Q: The target is a DUF1508 domain-containing protein: MSLKWINESKSNPGFSVYHATPSRDSGVLYVIRQKRKTKDFTPTGWRLFVRPKPGVALSTIYVADSLKEAKEFADKWEEIASGSS

The starting binder is a nanobody, numbered sequentially along its chain: QVQLQESGGGLVQPGGSLRLSCAASGYTDRTLQMNWVRQAPGEGREWVSGIGASNDRTYYADSVKGRFTIARDNVKNTLYLLMDSLKSDDTAVYYCARFSRSPRTGGLVAYWGQGTQVTVSS

In silico complex, binder last:
């Protein structure tokens, strides 16, 4: 099953940001983020983070070459974390 | 079909050290990342650390950063987790997971071991 991603970039100036939660009661948060290109900065990847439960800091679990790859990685990660086949 | 086998778990006192291994055998798709994941009794699975299969990028959960070290040996096709300064909170079954591209579909697939128990108790 694929995660549903919500674009949160407007709330995060200077970044492309996407959030996903696998269920309302899980407390898991996935974040994909890339700082946008500027004159002095060229992004080198899309960072995938997970907050595995409320009150825990986000941790980077993968750096993808594209947004699509980051989403795919998150979907596979969620399959493992949820114990679904 | 990749088969993953973890080993090296055991009982250790707080402050102690362990080295976990994960040997891979069988057919291996294009691997993107190798990971350690742990599960404490009554809890969900928690990602611990990851290492890129074709580069040396390493990633650590905040809870283990500075104490755990991930490494791989491409000749032996083995993934390691060196655990130092162990705490009771580190008690869990530790699994290795390998995320790879299927040559048939191009999709991302995951391979998963059966785990090794780490117990930290005084």
């Amino acid at each position: 099953m694929s995660l549903k991603w919500i674009n949160e970039s407007k709330s995060n100036p200077g970044f492309s940001v996407y959030h996903a939660t696998p269920s309302r009661d899980s407390g898991v948060l996935y974040v994909i983020r890339q700082k946008r290109k500027t004159k002095d900065f060229t992004p080198t990847g899309w960072r995938l983070f997970v907050r595995p439960k409320p009150g825990v800091a986000l941790s980077t679990i993968y750096v993808a070459d594209s947004l699509k790859e980051a989403k795919e990685f998150a979907d596979k990660w969620e399959e493992i974390a949820s114990g679904s086949s | 079909q990749v088969q993953l086998q973890e080993s090296g778990g055991g009982l250790v006192q707080p402050g102690g050290s362990l080295r976990l291994s994960c040997a891979a055998s069988g057919y291996t798709d294009r691997t993107l990342q190798m990971n350690w994941v742990r599960q404490a009794p009554g809890e969900g699975r928690e990602w611990v650390s990851g290492i890129g299969a074709s580069n040396d990028r390493t990633y650590y959960a905040d809870s283990v950063k500075g104490r755990f070290t991930i490494a791989r040996d491409n000749v032996k096709n083995t993934l390691y987790l060196l655990m130092d300064s162990l705490k009771s909170d580190d008690t869990a079954v530790y699994y290795c997971a390998r995320f790879s591209r299927s040559p048939r579909t191009g999709g991302l697939v995951a391979y998963w071991g059966q785990g090794t128990q780490v117990t930290v108790s005084s």

A: All structures and outcomes here are computed predictions, unconfirmed by experiment.

Q: Is L108K, in the binder's CDR3, a predicted gain or loss for binding?

A: A large predicted loss. In the starting design, our first reference, Leu108 rests against target Phe73 and Lys76 and makes a backbone hydrogen bond to the latter. The variant has no reliable pose, but a positive charge beside Lys76 would plausibly be repelled.

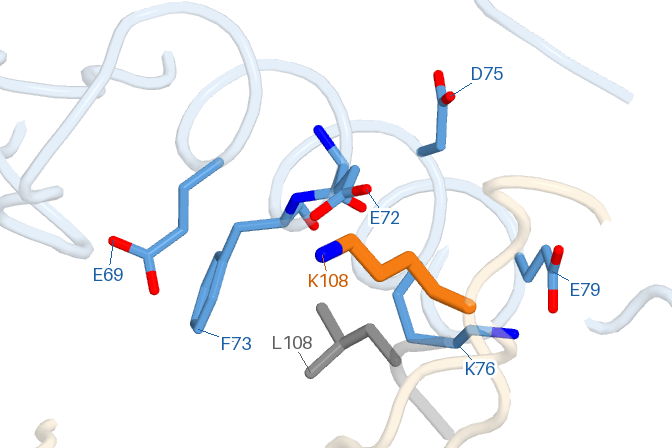
L108K laid onto the reference pose, with the old side chain gray, the new one orange and target residues, including Phe73 and Lys76, blue. Here and below, any dashes link polar atoms that lie close in one sampled model; the text follows the consensus of the predictions, so the two can differ.

Q: Categorise L108W, at the same position: is it expected to enhance affinity, reduce it or leave it alone?

A: It is expected to reduce it. Tryptophan keeps the position hydrophobic, yet the binder cannot be placed with confidence. The space by target Phe73 and Lys76 may fit leucine better than a broad, rigid ring system.

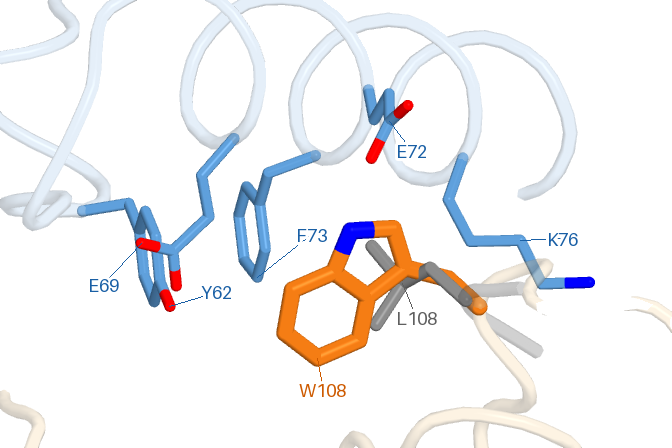
L108W near target Glu72, Phe73 and Lys76.

Q: True or false: Q33K, in CDR1, would boost predicted affinity.

A: False; predicted affinity goes down. Binder Gln33 hydrogen-bonds to the backbone of target Ile61 and lies against Tyr62 and Phe73. No dependable pose emerges with lysine, whose charge may be costly to bury among those rings.

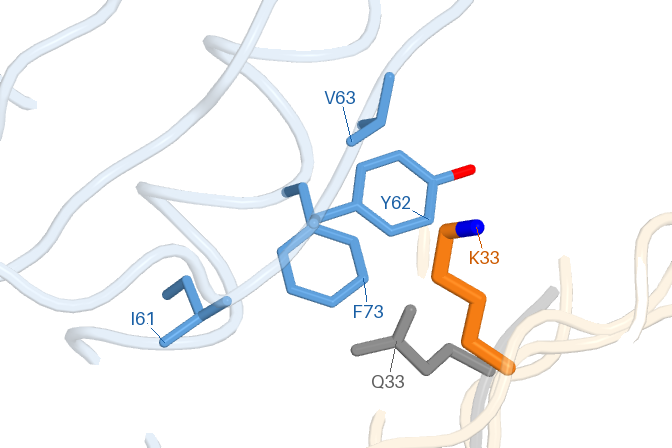
Q33K laid onto the reference pose, with target Ile61, Tyr62 and Phe73.

Q: Would skipping L32N, also in CDR1, mean missing a better binder?

A: No, modelled binding declines. Binder Leu32 only grazes target Tyr62 and Glu69, and the variant's placement is uncertain, so contacts explain little. The loop may prefer a nonpolar residue here.

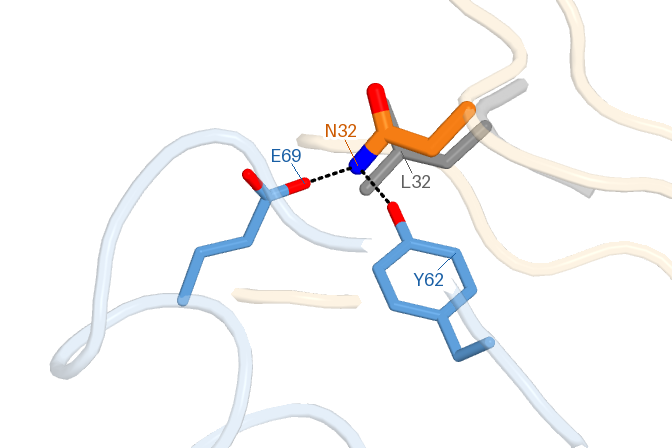
L32N beside target Tyr62 and Glu69.

Q: Is R101N, in CDR3, a gain or a loss?

A: A predicted loss. Binder Arg101 forms a salt bridge with target Glu72, which the shorter, neutral asparagine cannot replace. That is the likely cost, though there is no trustworthy pose to confirm it.

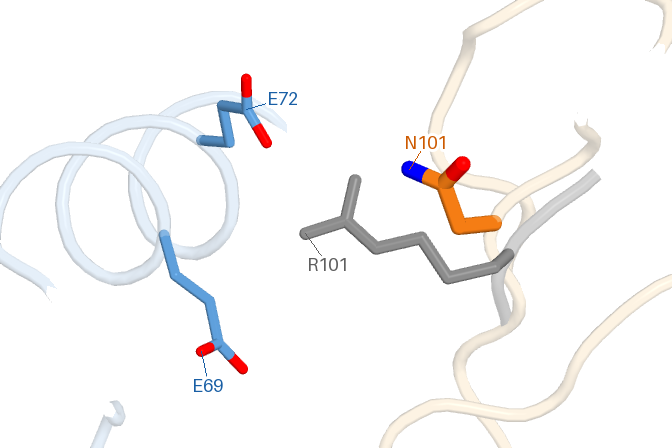
R101N with target Glu69 and Glu72.

Q: How would you categorise F99Y, also in CDR3?

A: Affinity-reducing, by prediction. Binder Phe99 sits among Phe73, Lys76, Trp77 and Ile80 on the target's helix. Tyrosine adds a hydroxyl, and the binder no longer docks convincingly. This largely nonpolar patch may offer that group neither room nor a hydrogen-bond partner.

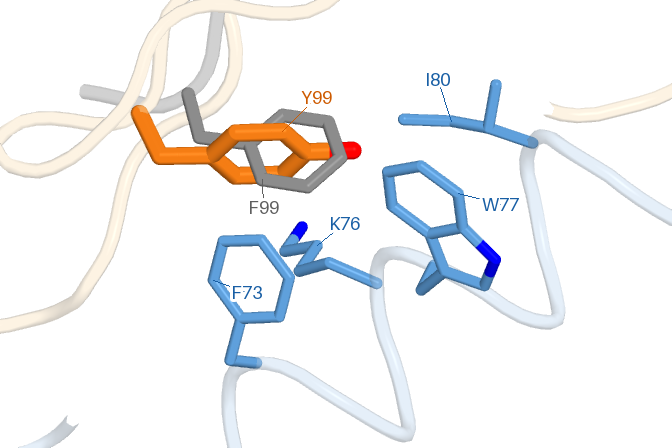
F99Y among target Phe73, Lys76, Trp77 and Ile80.

Q: True or false: R57E, in CDR2, would raise affinity.

A: True, computed affinity goes up, and this variant becomes the reference. Binder Arg57 sits close to target Arg47, positive against positive. Glutamate makes no lasting target contact, so relief of repulsion is the likeliest reason.

Elsewhere, binder Tyr59 gains contact with target Ile61 and a hydrogen bond to the Val63 backbone. Binder Asn35 and Val37 lose touch with target Trp77, and binder Arg45 loses its hydrogen bond to the backbone of target Ile80.

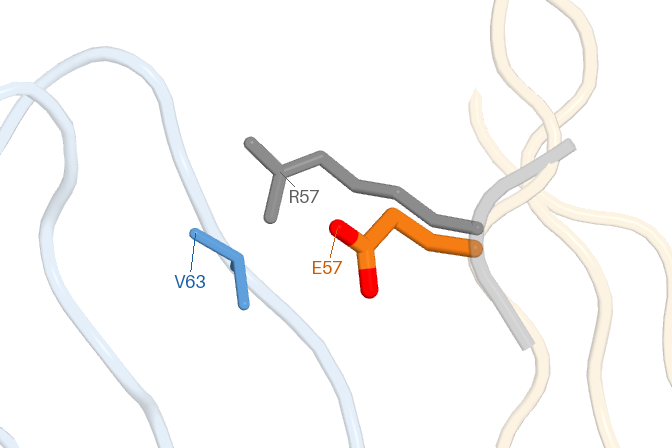
R57E with target Val63.

Q: With R57E carried forward, would passing over L108Y in CDR3 mean missing a better binder?

A: No, predicted binding declines sharply. In this reference, Leu108 touches target Glu72, Phe73 and Lys76. Tyrosine yields no reliable pose, which suggests, as tryptophan does, that an aromatic ring fits this spot poorly.

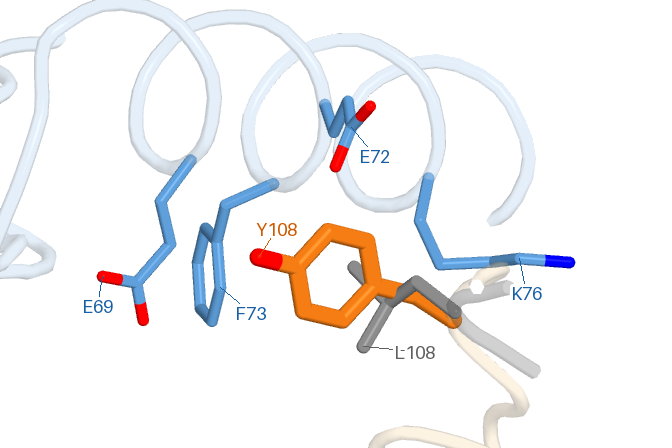
L108Y near target Glu72, Phe73 and Lys76.

Q: Is L32D, in CDR1, a gain or a loss?

A: A large predicted loss. Leucine's light contact with target Tyr62 and Glu69 gives way to an unsettled pose. Aspartate, like asparagine, removes a hydrophobic side chain, and its charge may also repel Glu69.

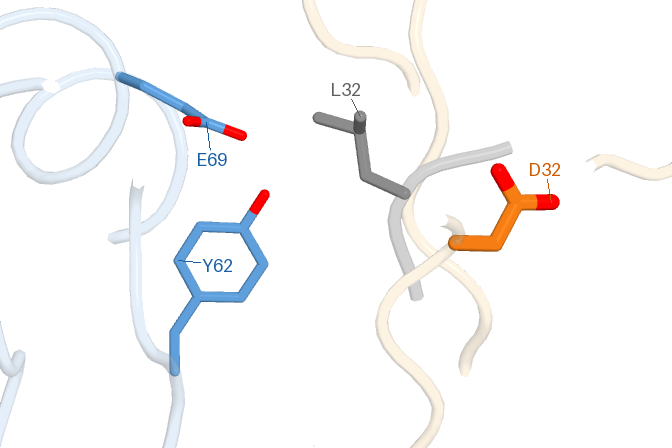
L32D beside target Tyr62 and Glu69.

Q: Categorise Y59I, in CDR2: enhancing, reducing or neutral?

A: It reduces modelled affinity. Binder Tyr59 lies along the target strand at Thr60, Ile61 and Tyr62 and hydrogen-bonds to the Val63 backbone. The variant cannot be positioned reliably, but isoleucine lacks both the flat ring and the hydroxyl, and either could matter.

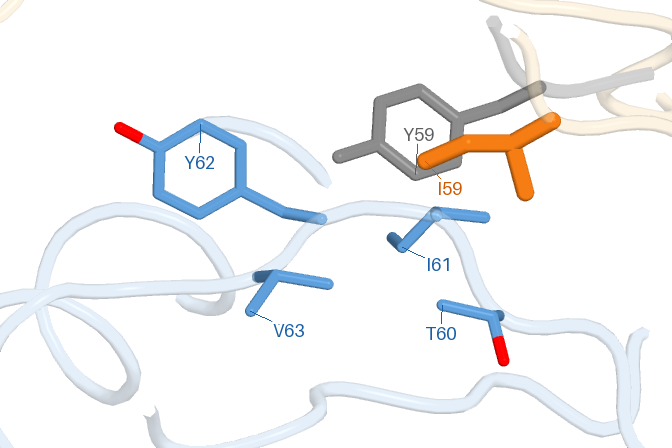
Y59I along target Thr60, Ile61, Tyr62 and Val63.

Q: True or false: Q33A, in CDR1, would boost affinity.

A: False; predicted affinity stays about level, and the reference keeps Gln33. Alanine still touches target Tyr62 and Phe73 but gives up the hydrogen bond to the Ile61 backbone. Meanwhile, binder Glu57 gains a salt bridge with target Arg47, and binder Tyr59 loses its bond to target Val63. Glutamine's hydrogen bond seems dispensable, or its loss is offset.

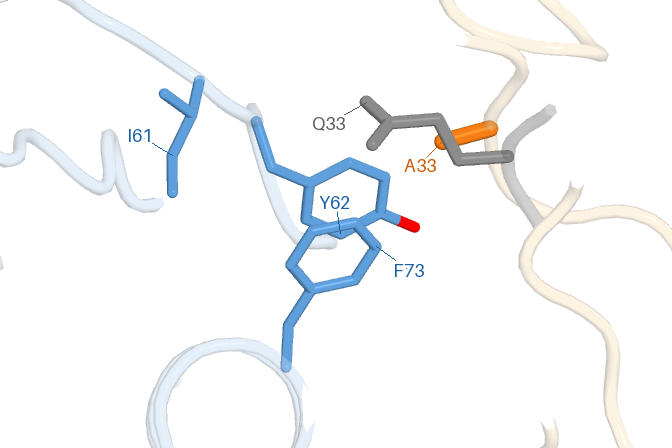
Q33A with target Ile61, Tyr62 and Phe73.

Q: Would skipping G52K, in CDR2, mean missing a better binder?

A: Yes, it is predicted to bind better, and it joins R57E in the reference. Binder Gly52 has no consistent target contact, whereas lysine lies against target Tyr62 and hydrogen-bonds to the Val63 backbone. Its long hydrocarbon stem probably suits the ring while carrying a polar tip to the strand. Binder Val37 also regains contact with target Trp77.

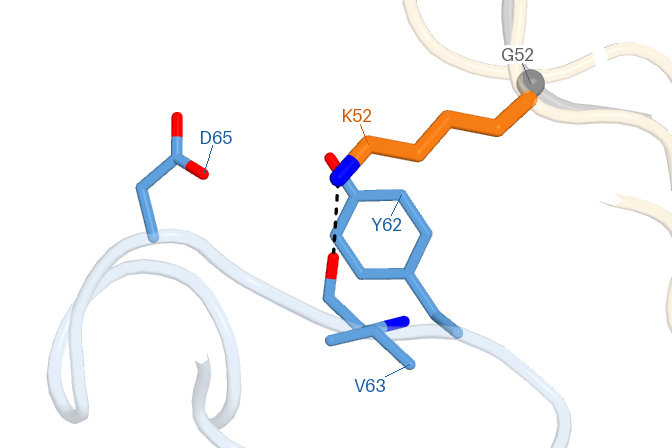
G52K with target Tyr62, Val63 and Asp65.

Q: Is P103Y, in CDR3, a gain or a loss?

A: Seemingly neither; the prediction is a wash, and the reference stands. Neither proline nor tyrosine engages the target steadily, so the new ring presumably has nothing to bind. Binder Tyr59 loses its hydrogen bond to target Val63, at no evident cost.

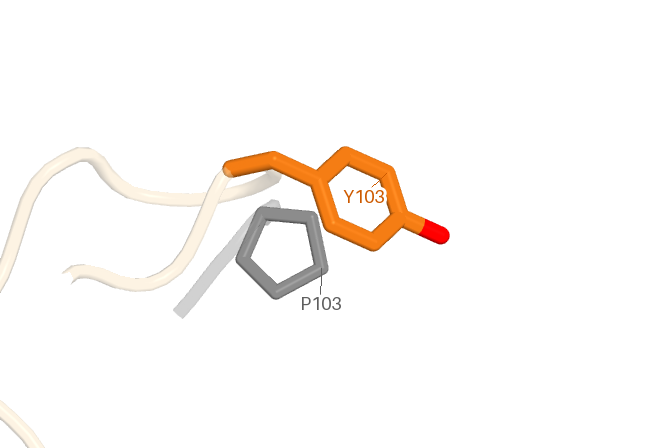
P103Y, with no target residue close enough to be drawn.

Q: Which category does F99M, in CDR3, fall into?

A: Affinity-enhancing, as computed, so it enters the reference. Methionine keeps phenylalanine's contacts with target Phe73, Lys76 and Ile80, but not Trp77. Binder Leu32 now settles against target Tyr62 and Glu69, while binder Val37, Leu108 and Ala110 lose contact with target Trp77, Phe73 and Lys76, respectively.

Those trades do not clearly explain the gain. A flexible, nonpolar chain may fit the helix better than a rigid ring, which would also agree with the result for tyrosine.

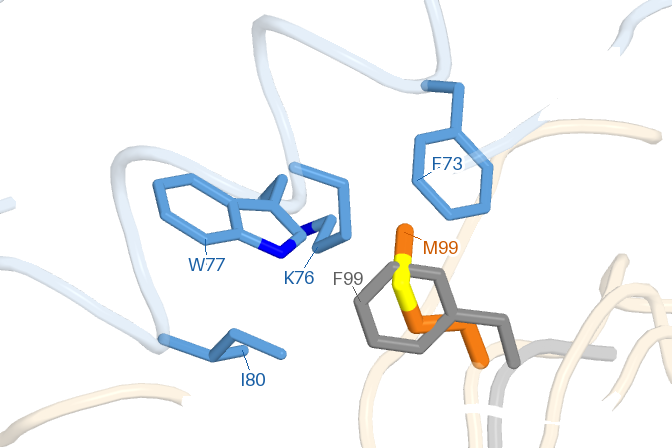
F99M among target Phe73, Lys76, Trp77 and Ile80.

Q: True or false: Q33K in CDR1 would raise affinity on this reference.

A: False; expected affinity falls steeply. Lysine keeps glutamine's hydrogen bond to the target's Ile61 backbone and its contacts with Tyr62 and Phe73. Binder Leu32 shifts from target Tyr62 and Glu69 to Phe73, while binder Glu57 and Met99 pick up target Val63 and Trp77, respectively.

The contacts alone do not account for such a drop. Since alanine is tolerated and lysine fares badly on both references, burying a charge is a plausible cause.

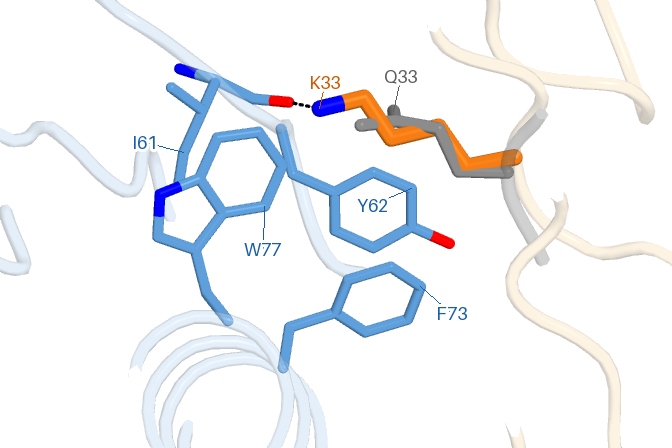
Q33K with target Ile61, Tyr62, Phe73 and Trp77.

Q: Would leaving out N35T, in the framework, mean missing a better binder?

A: No, predicted binding declines. Neither the reference's Asn35 nor the threonine holds a target contact. Binder Leu32 trades target Tyr62 for Phe73, and binder Val37 and Glu57 gain target Trp77 and Val63, respectively. The cause is unclear, though a branched side chain might disturb the neighbouring binder residues.

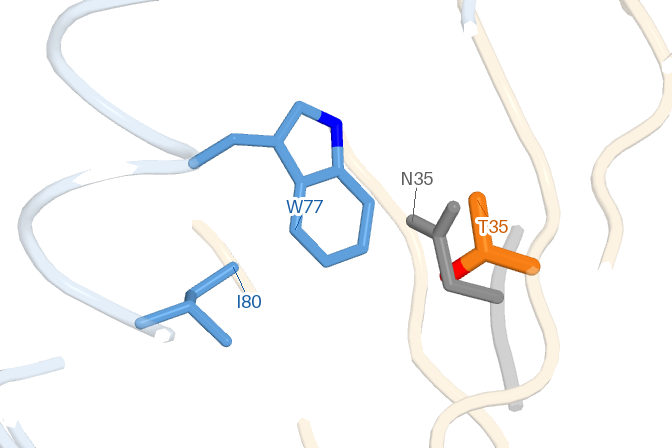
N35T with target Trp77 and Ile80.

Q: Is L108R, in CDR3, a gain or a loss?

A: A large predicted loss. Here binder Leu108 rests against target Glu72 and Lys76, keeping its backbone hydrogen bond to Lys76. Arginine could in principle pair with Glu72, but no credible pose results. Its size and its charge beside Lys76 are both plausible liabilities.

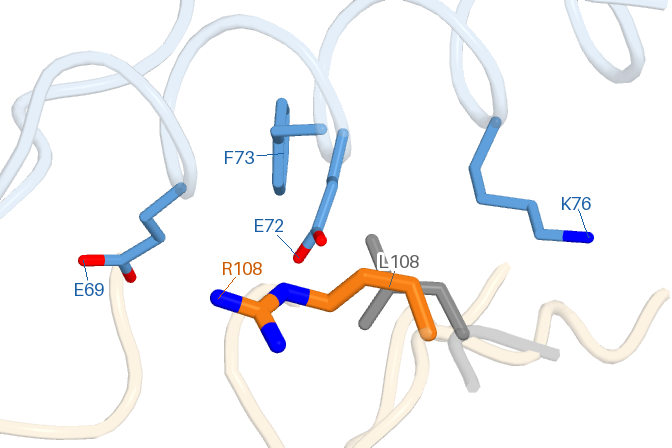
L108R near target Glu72, Phe73 and Lys76.

Q: Which design comes out best overall?

A: The one carrying G52K, R57E and F99M. It is predicted to bind far better than the start, with moderate confidence in its modelled interface.

Its sequence is: QVQLQESGGGLVQPGGSLRLSCAASGYTDRTLQMNWVRQAPGEGREWVSGIKASNDETYYADSVKGRFTIARDNVKNTLYLLMDSLKSDDTAVYYCARMSRSPRTGGLVAYWGQGTQVTVSS

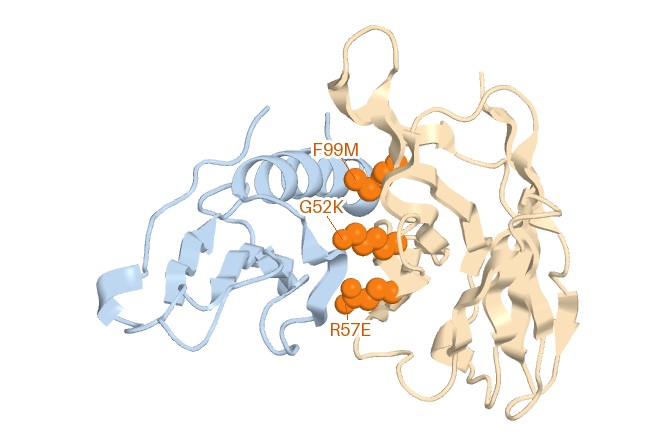
The whole final complex, with the target pale blue, the binder pale orange and the side chains from G52K, R57E and F99M as orange spheres.

Q: What does this target want from a binder?

A: Along the target's helix, the predictions favor nonpolar side chains without rings at binder positions 99 and 108. Met99 covers target Phe73, Lys76 and Ile80, and Leu108 outdoes lysine, arginine, tyrosine and tryptophan. They also favor keeping binder Arg101 paired with target Glu72. The framework's Trp47 and Trp112 cover target Trp77 and Ile80, respectively, though no variant tests them.

Along the target's strand, they favor side chains that both pack and hydrogen-bond. Binder Tyr59 and Lys52 each reach the backbone of target Val63, and in the final design Lys52 also forms a salt bridge with target Asp65. Binder position 32 does best with leucine, 33 with uncharged glutamine or alanine, and 57 with glutamate instead of an arginine facing target Arg47.

On the binder, the predictions argue against lysine at 33, asparagine or aspartate at 32, threonine at 35, isoleucine at 59, tyrosine at 99, and positive or aromatic side chains at 108.